The target is the GAF domain of mouse cGMP-dependent 3',5'-cyclic phosphodiesterase.

Here is its sequence: DVSVLLQEIITEARNLSNAEICSVFLLDQNELVAKVFDGGVVDDESYEIRIPADQGIAGHVATTGQILNIPDAYAHPLFYRGVDDSTGFRTRNILCFPIKNENQEVIGVAELVNKINGPWFSKFDEDLATAFSIYCGISI

And here is the starting minibinder: QEMTKEQLKEFKAYMKSRLSRLYDVRARLMSPNATDEDEEELKELIAELKEFLAERGIKDTKYLIAYVRNIFIQI

Predicted starting complex, target first:
């Protein structure tokens, strides 16, 4: 239900923003819990991916409530390249944005990775992400 | 060549079995005491995940990449 709705919304955000990968985390106290990423919805608590809400790019966005548009991931001090090195995937750019409820409280974070057919995520992409984050926050 | 619904379910169970090791290696890699052995364990875990997909003829690694990125945050 909620997870299925989130997947539909994120699929739309990925398609309209033209990103290679998207993920959604919900904030549970001091952890970010992955709920949606490309290829699936996390719907089993024993399978949940949980990461500290104060680490890295996603943690920064969760803490500040501010969208973060990173045109060159490898130049950003919070980016850990070891996963790219191990998987063979090249992360180029990231658009990471908060999901806020009607009280402007951060309840989650969404991440779009690698703008397709463009150098990086534009201001238009940021505005679109903001609109989708409001929709997600109301729907949750 | 996306995974079928059954393949995805099976892969999710496999990833779950590796999750504790992935969290442990993440903790070590993010610490000041990270070693070359910690880096090798990450490579080994990812190779195991890739092999699981390859044994099943699955060429699309996007789900695996997103999964591991989410753990390491990518933060």

Every structure we discuss is predicted, and every binding outcome is computed from those structures rather than measured.

Our first step makes two substitutions in the binder, L19R and I75D, and predicted affinity decreases slightly. In helix 1, Leu19 hardly reaches the target, whereas Arg19 lies against the target's Tyr47 and hydrogen-bonds to the backbone of Ser46 and Glu48. At the binder's tail, Ile75 makes backbone hydrogen bonds with the target's Ile57 and Ala58, which Asp75 trades for contacts with Phe79 and Tyr80. That trade may be costly, but we cannot separate the two substitutions, and we keep neither.

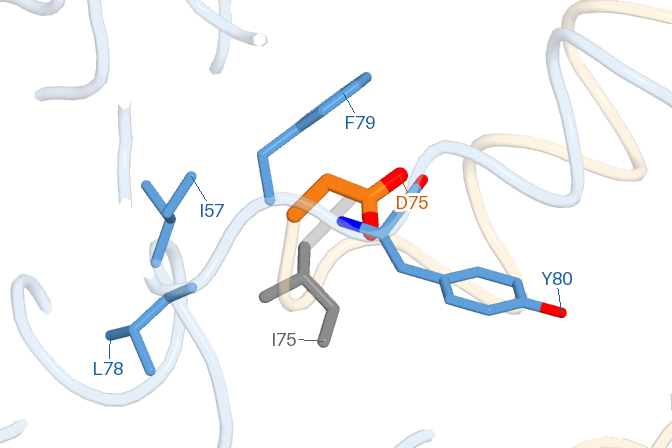
I75D near target residues Ile57, Phe79 and Tyr80, with the old binder laid onto the new pose, the old side chain gray, the new one orange and the target's residues blue. The close-ups each come from a single predicted structure, whose polar contacts are dashed; a bond that most other predictions lack is treated as absent in the text.

Next comes Y23E, in helix 1, which scores about level with the running best. Tyr23 rests on the target's Arg50 and hydrogen-bonds to its backbone. Glutamate could in principle pair with that arginine, but only grazes it. The contacts don't explain why the loss costs so little, and Tyr23 stays.

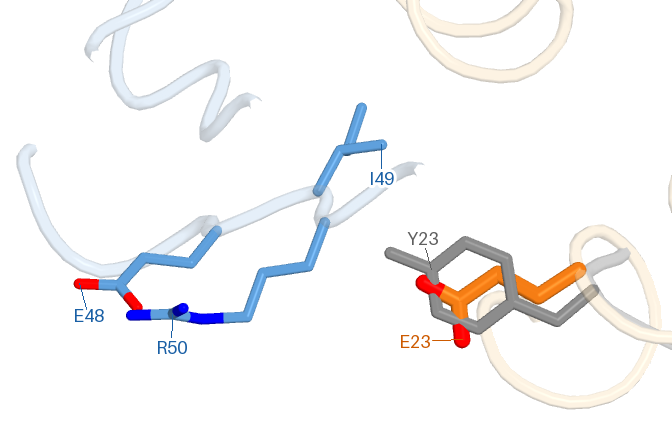
Y23E beside the target's Glu48, Ile49 and Arg50.

With F72Y, in helix 3, predicted affinity is essentially unchanged. Both rings lie against the target's Val83, and tyrosine also reaches Tyr80. Either aromatic residue seems to serve, so we stay with phenylalanine.

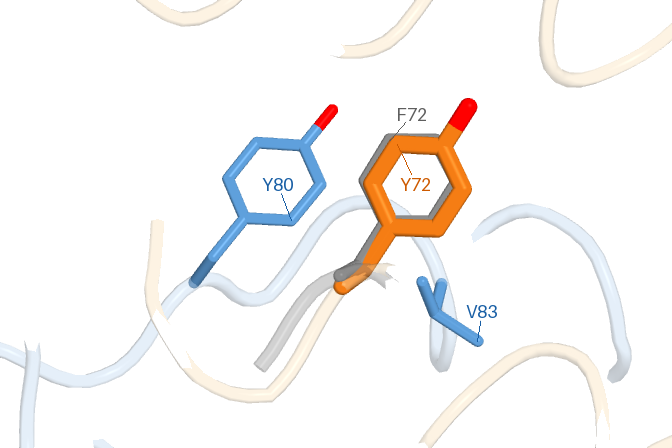
F72Y with target residues Tyr80 and Val83.

Now we take L8H, early in helix 1, which is expected neither to help nor to hurt. Leu8 has no consistent partner, and histidine only brushes the target's Gly39, so there is probably little at stake here. We keep leucine.

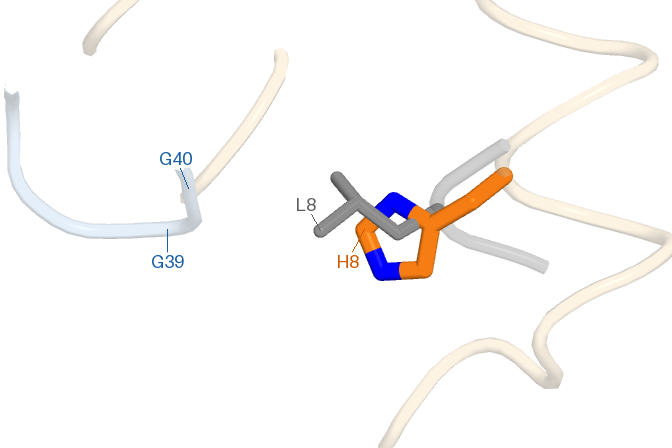
L8H near the target's Gly39 and Gly40.

In helix 2 we try L42K, and the modelled interface deteriorates slightly. Leucine sits against the target's Ser86, while lysine hydrogen-bonds to Tyr80 and the backbone of Gly82. The binder also shifts, and its Lys12 and Lys50 lose contacts. That rearrangement may outweigh the new bonds, and Leu42 remains.

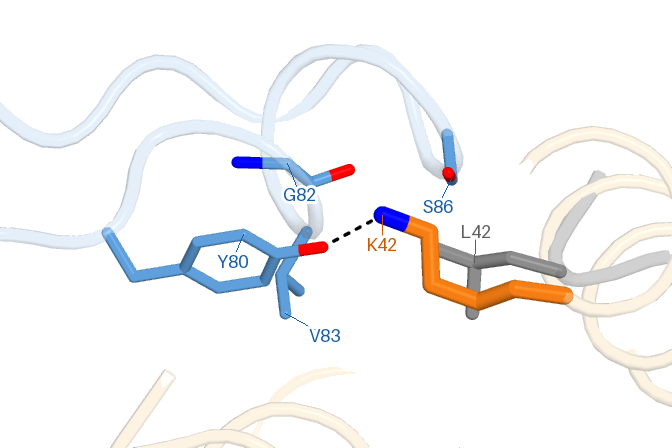
L42K among target residues Tyr80, Gly82, Val83 and Ser86.

Back in helix 1, L29Y leaves predicted affinity about where it was. Tyrosine preserves leucine's contact with the target's Tyr80 and adds a hydrogen bond to the backbone of Gly82. Other contacts come and go, perhaps cancelling any gain. The starting design is still the running best.

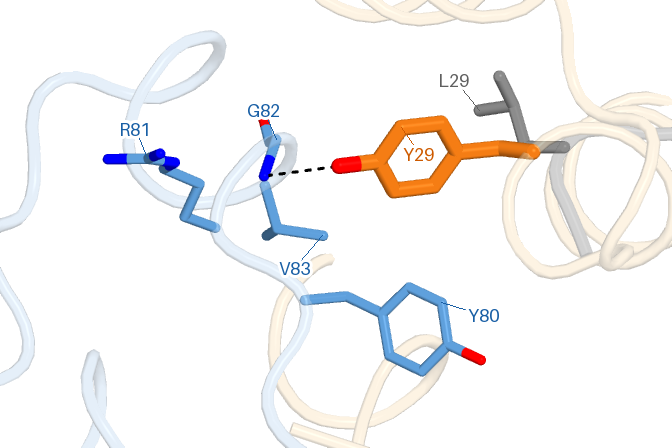
L29Y alongside the target's Tyr80 through Val83.

The next step, I73S, is predicted to boost binding. In the tail after helix 3, Ile73 presses against the target's Gly56, which serine scarcely meets. No new contact explains the gain, though a small polar side chain may be easier to accommodate here than a branched, greasy one. We carry Ser73 forward.

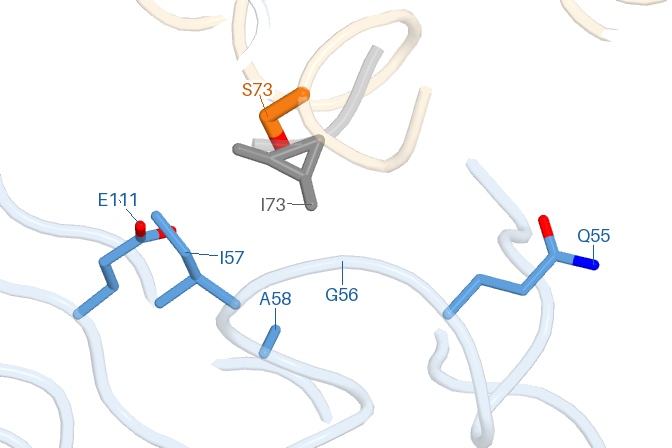
I73S with the target's Gln55 through Ala58 and Glu111.

One residue along, we make Q74G, and the modelled interface improves. Gln74 touches the target's Ile51, Gln55 and Gly56, hydrogen-bonding to the Gly56 backbone, while glycine only skims all three. Why would less contact be better? Glycine has no side chain and allows unusual backbone angles, so it may let the tail settle with less strain. Gly74 joins the running best.

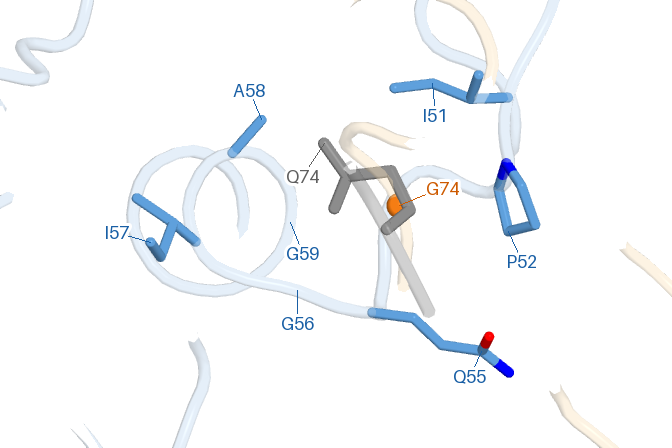
Q74G near target residues Ile51, Gln55, Gly56 and Ile57.

Now we pair K12R with N70L, and predicted affinity increases. In helix 1, Lys12 simply leans on the target's Tyr47. Arg12 forms salt bridges with the target's Asp43 and Glu45, lies along Val36 and Phe37, and hydrogen-bonds through its backbone to Tyr47. Its broad, positively charged tip seems well suited to this acidic loop.

In helix 3, Asn70 hydrogen-bonds to the target's Ser23 but sits against the hydrophobic Phe25 and Ile49. Leucine gives up that bond, keeps both neighbours and adds Ala34, plausibly a better match for a nonpolar patch. Either substitution or both could be responsible, and we carry both forward.

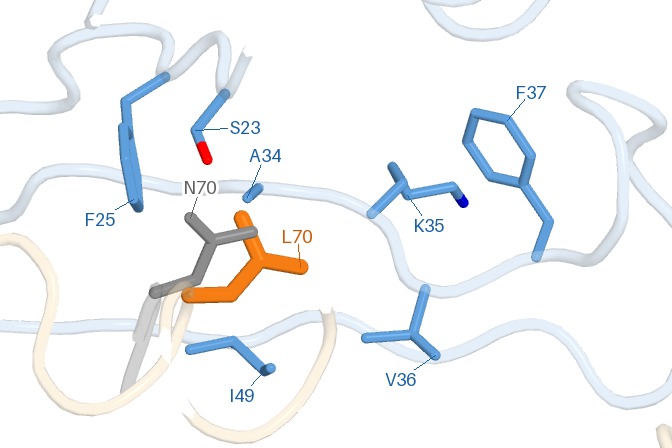
N70L among the target's Ser23, Phe25, Ala34 and Ile49.

We then try S73I, restoring the original residue, and it scores below the running best. By now Ser73 sits against the target's Phe25 and hydrogen-bonds to Glu111. Isoleucine touches both, plus Ile51, but its side chain cannot make that bond. Putting hydrocarbon beside a carboxylate in place of a hydroxyl is a likely cost, so serine stays.

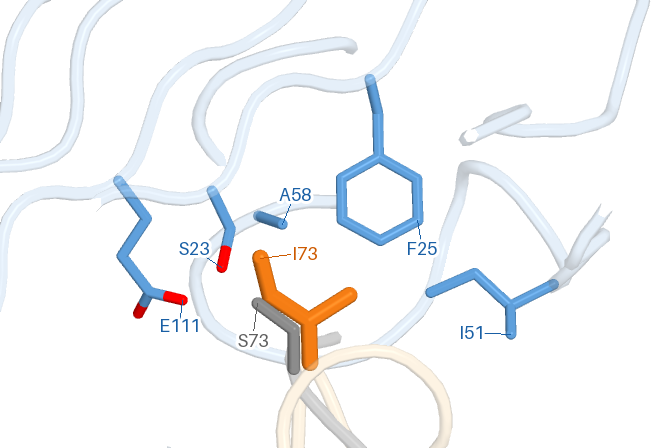
S73I with target residues Phe25, Ile51 and Glu111.

With K50H, in helix 2, the modelled interface holds steady. Lysine hydrogen-bonds to the backbone of the target's Ser86 and rests on Thr87, whereas histidine hardly reaches either. Those contacts may be dispensable, or offset by new ones elsewhere. We retain Lys50.

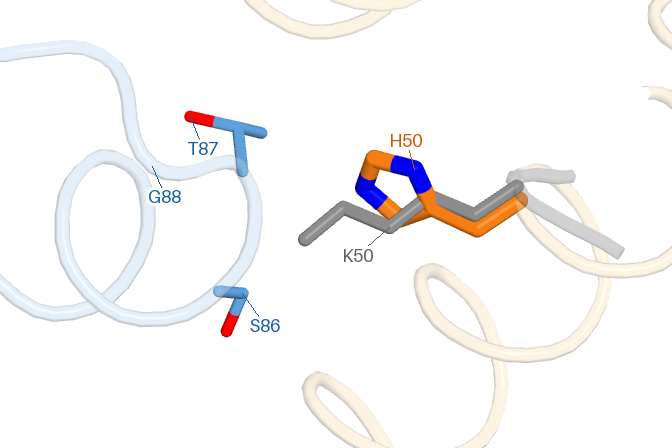
K50H beside the target's Ser86, Thr87 and Gly88.

Another step combines L19K and K62M, and the pair is expected to hurt. Lys19 keeps leucine's contact with the target's Tyr47 and adds a hydrogen bond to the Glu48 backbone. In helix 3, Met62 meets the target's Ile21 and Phe89, where Lys62 had no regular partner. These local gains don't explain the result, although the binder's Leu8, Lys9 and Arg12 each lose a contact, which may matter. We cannot blame either substitution alone, and both are dropped.

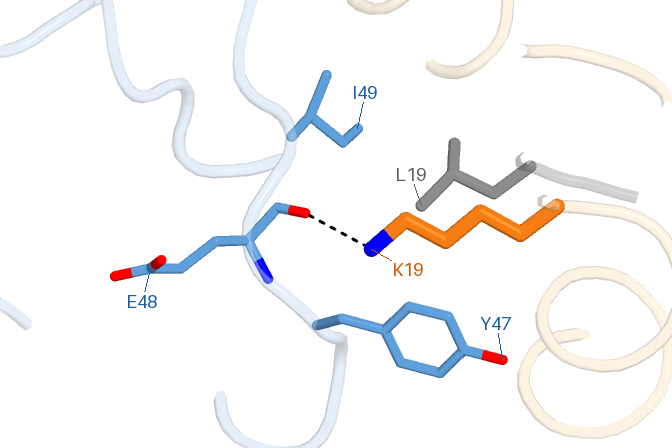
L19K alongside target residues Tyr47, Glu48 and Ile49.

Returning glutamine to the tail with G74Q is predicted to diminish binding. Gly74 now makes backbone hydrogen bonds with the target's Gly56 and Ile57. Glutamine keeps these and adds bonds to the backbone of Pro52 and Gln55, but the binder's Arg12 loses its hold on the target's Val36, Phe37 and Tyr47. Making room for this side chain may disturb the fit elsewhere. Glycine stays.

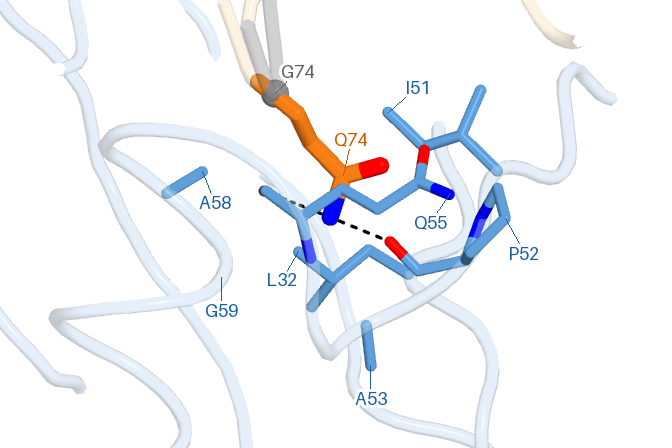
G74Q among the target's Leu32, Ile51, Pro52, Gln55 and Ala58.

Next is L70A, and predicted affinity decreases. Leucine nestles against the target's Phe25, Ala34 and Ile49, while alanine's lone methyl group makes only glancing contact with the patch. That suggests the site needs nonpolar bulk, though it doesn't tell us how leucine alone compares with asparagine. We keep Leu70.

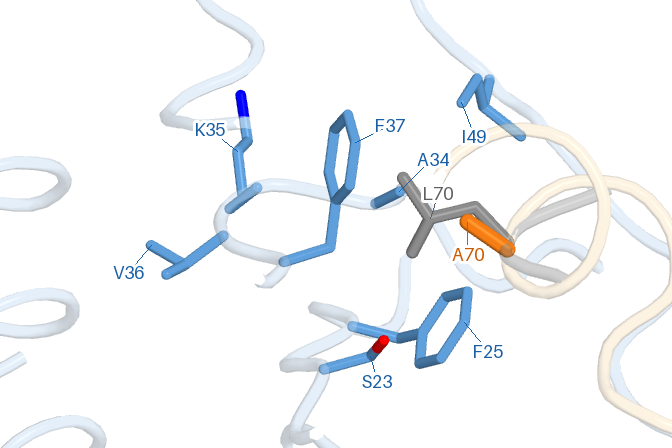
L70A with target residues Phe25, Ala34, Phe37 and Ile49.

At the tip of the tail, I75L scores about the same as the running best. Both side chains lie against the target's Tyr80, which apparently accepts either branching pattern. Ile75 remains.

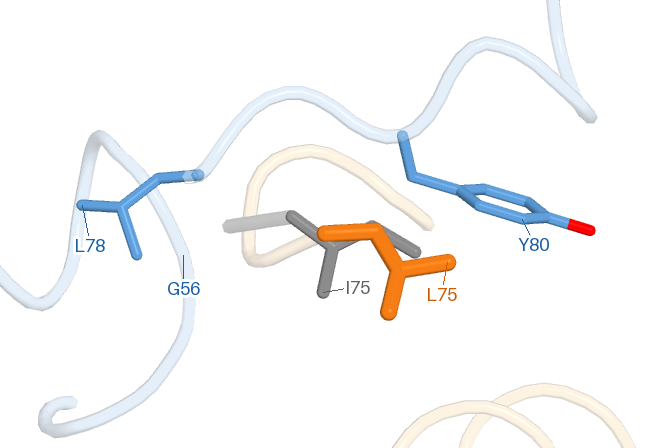
I75L near the target's Gly56, Leu78 and Tyr80.

So our best design overall carries K12R, N70L, I73S and Q74G. It scores far above the start, and its interface is predicted with moderate confidence.

Here is its sequence: QEMTKEQLKEFRAYMKSRLSRLYDVRARLMSPNATDEDEEELKELIAELKEFLAERGIKDTKYLIAYVRLIFSGI

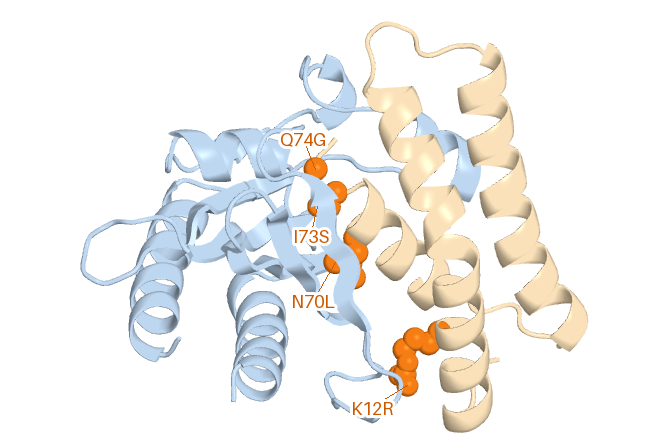
The final complex, with the target pale blue, the binder pale orange and the side chains that differ from the start as orange spheres.

What, then, does this target want? The predictions favor a binder that presents a sizeable hydrophobic residue at position 70, here leucine, to the target's Phe25, Ala34 and Ile49. Alongside it they favor arginine at position 12, facing the target's Asp43 and Glu45, although arginine's contribution is never isolated. In the tail they favor small residues: serine at 73 to hydrogen-bond with the target's Glu111, and glycine at 74, where the backbone pairs with the target's Gly56 and Ile57.

Around these, the binder's Arg69, which we never vary, forms a modelled salt bridge with the target's Asp84. Either aromatic residue tried at binder position 72 covers the target's Val83, and isoleucine or leucine at 75 meets its Tyr80. Binder positions 8, 23, 29 and 50 tolerate the substitutions tried.

The predictions argue against isoleucine at 73, glutamine at 74, alanine at 70 and, mildly, lysine at 42. A positive charge at 19 appears in two lower-scoring designs, but always with a second substitution. Above all, they favor matching each side chain's size and polarity to its site over simply adding contacts.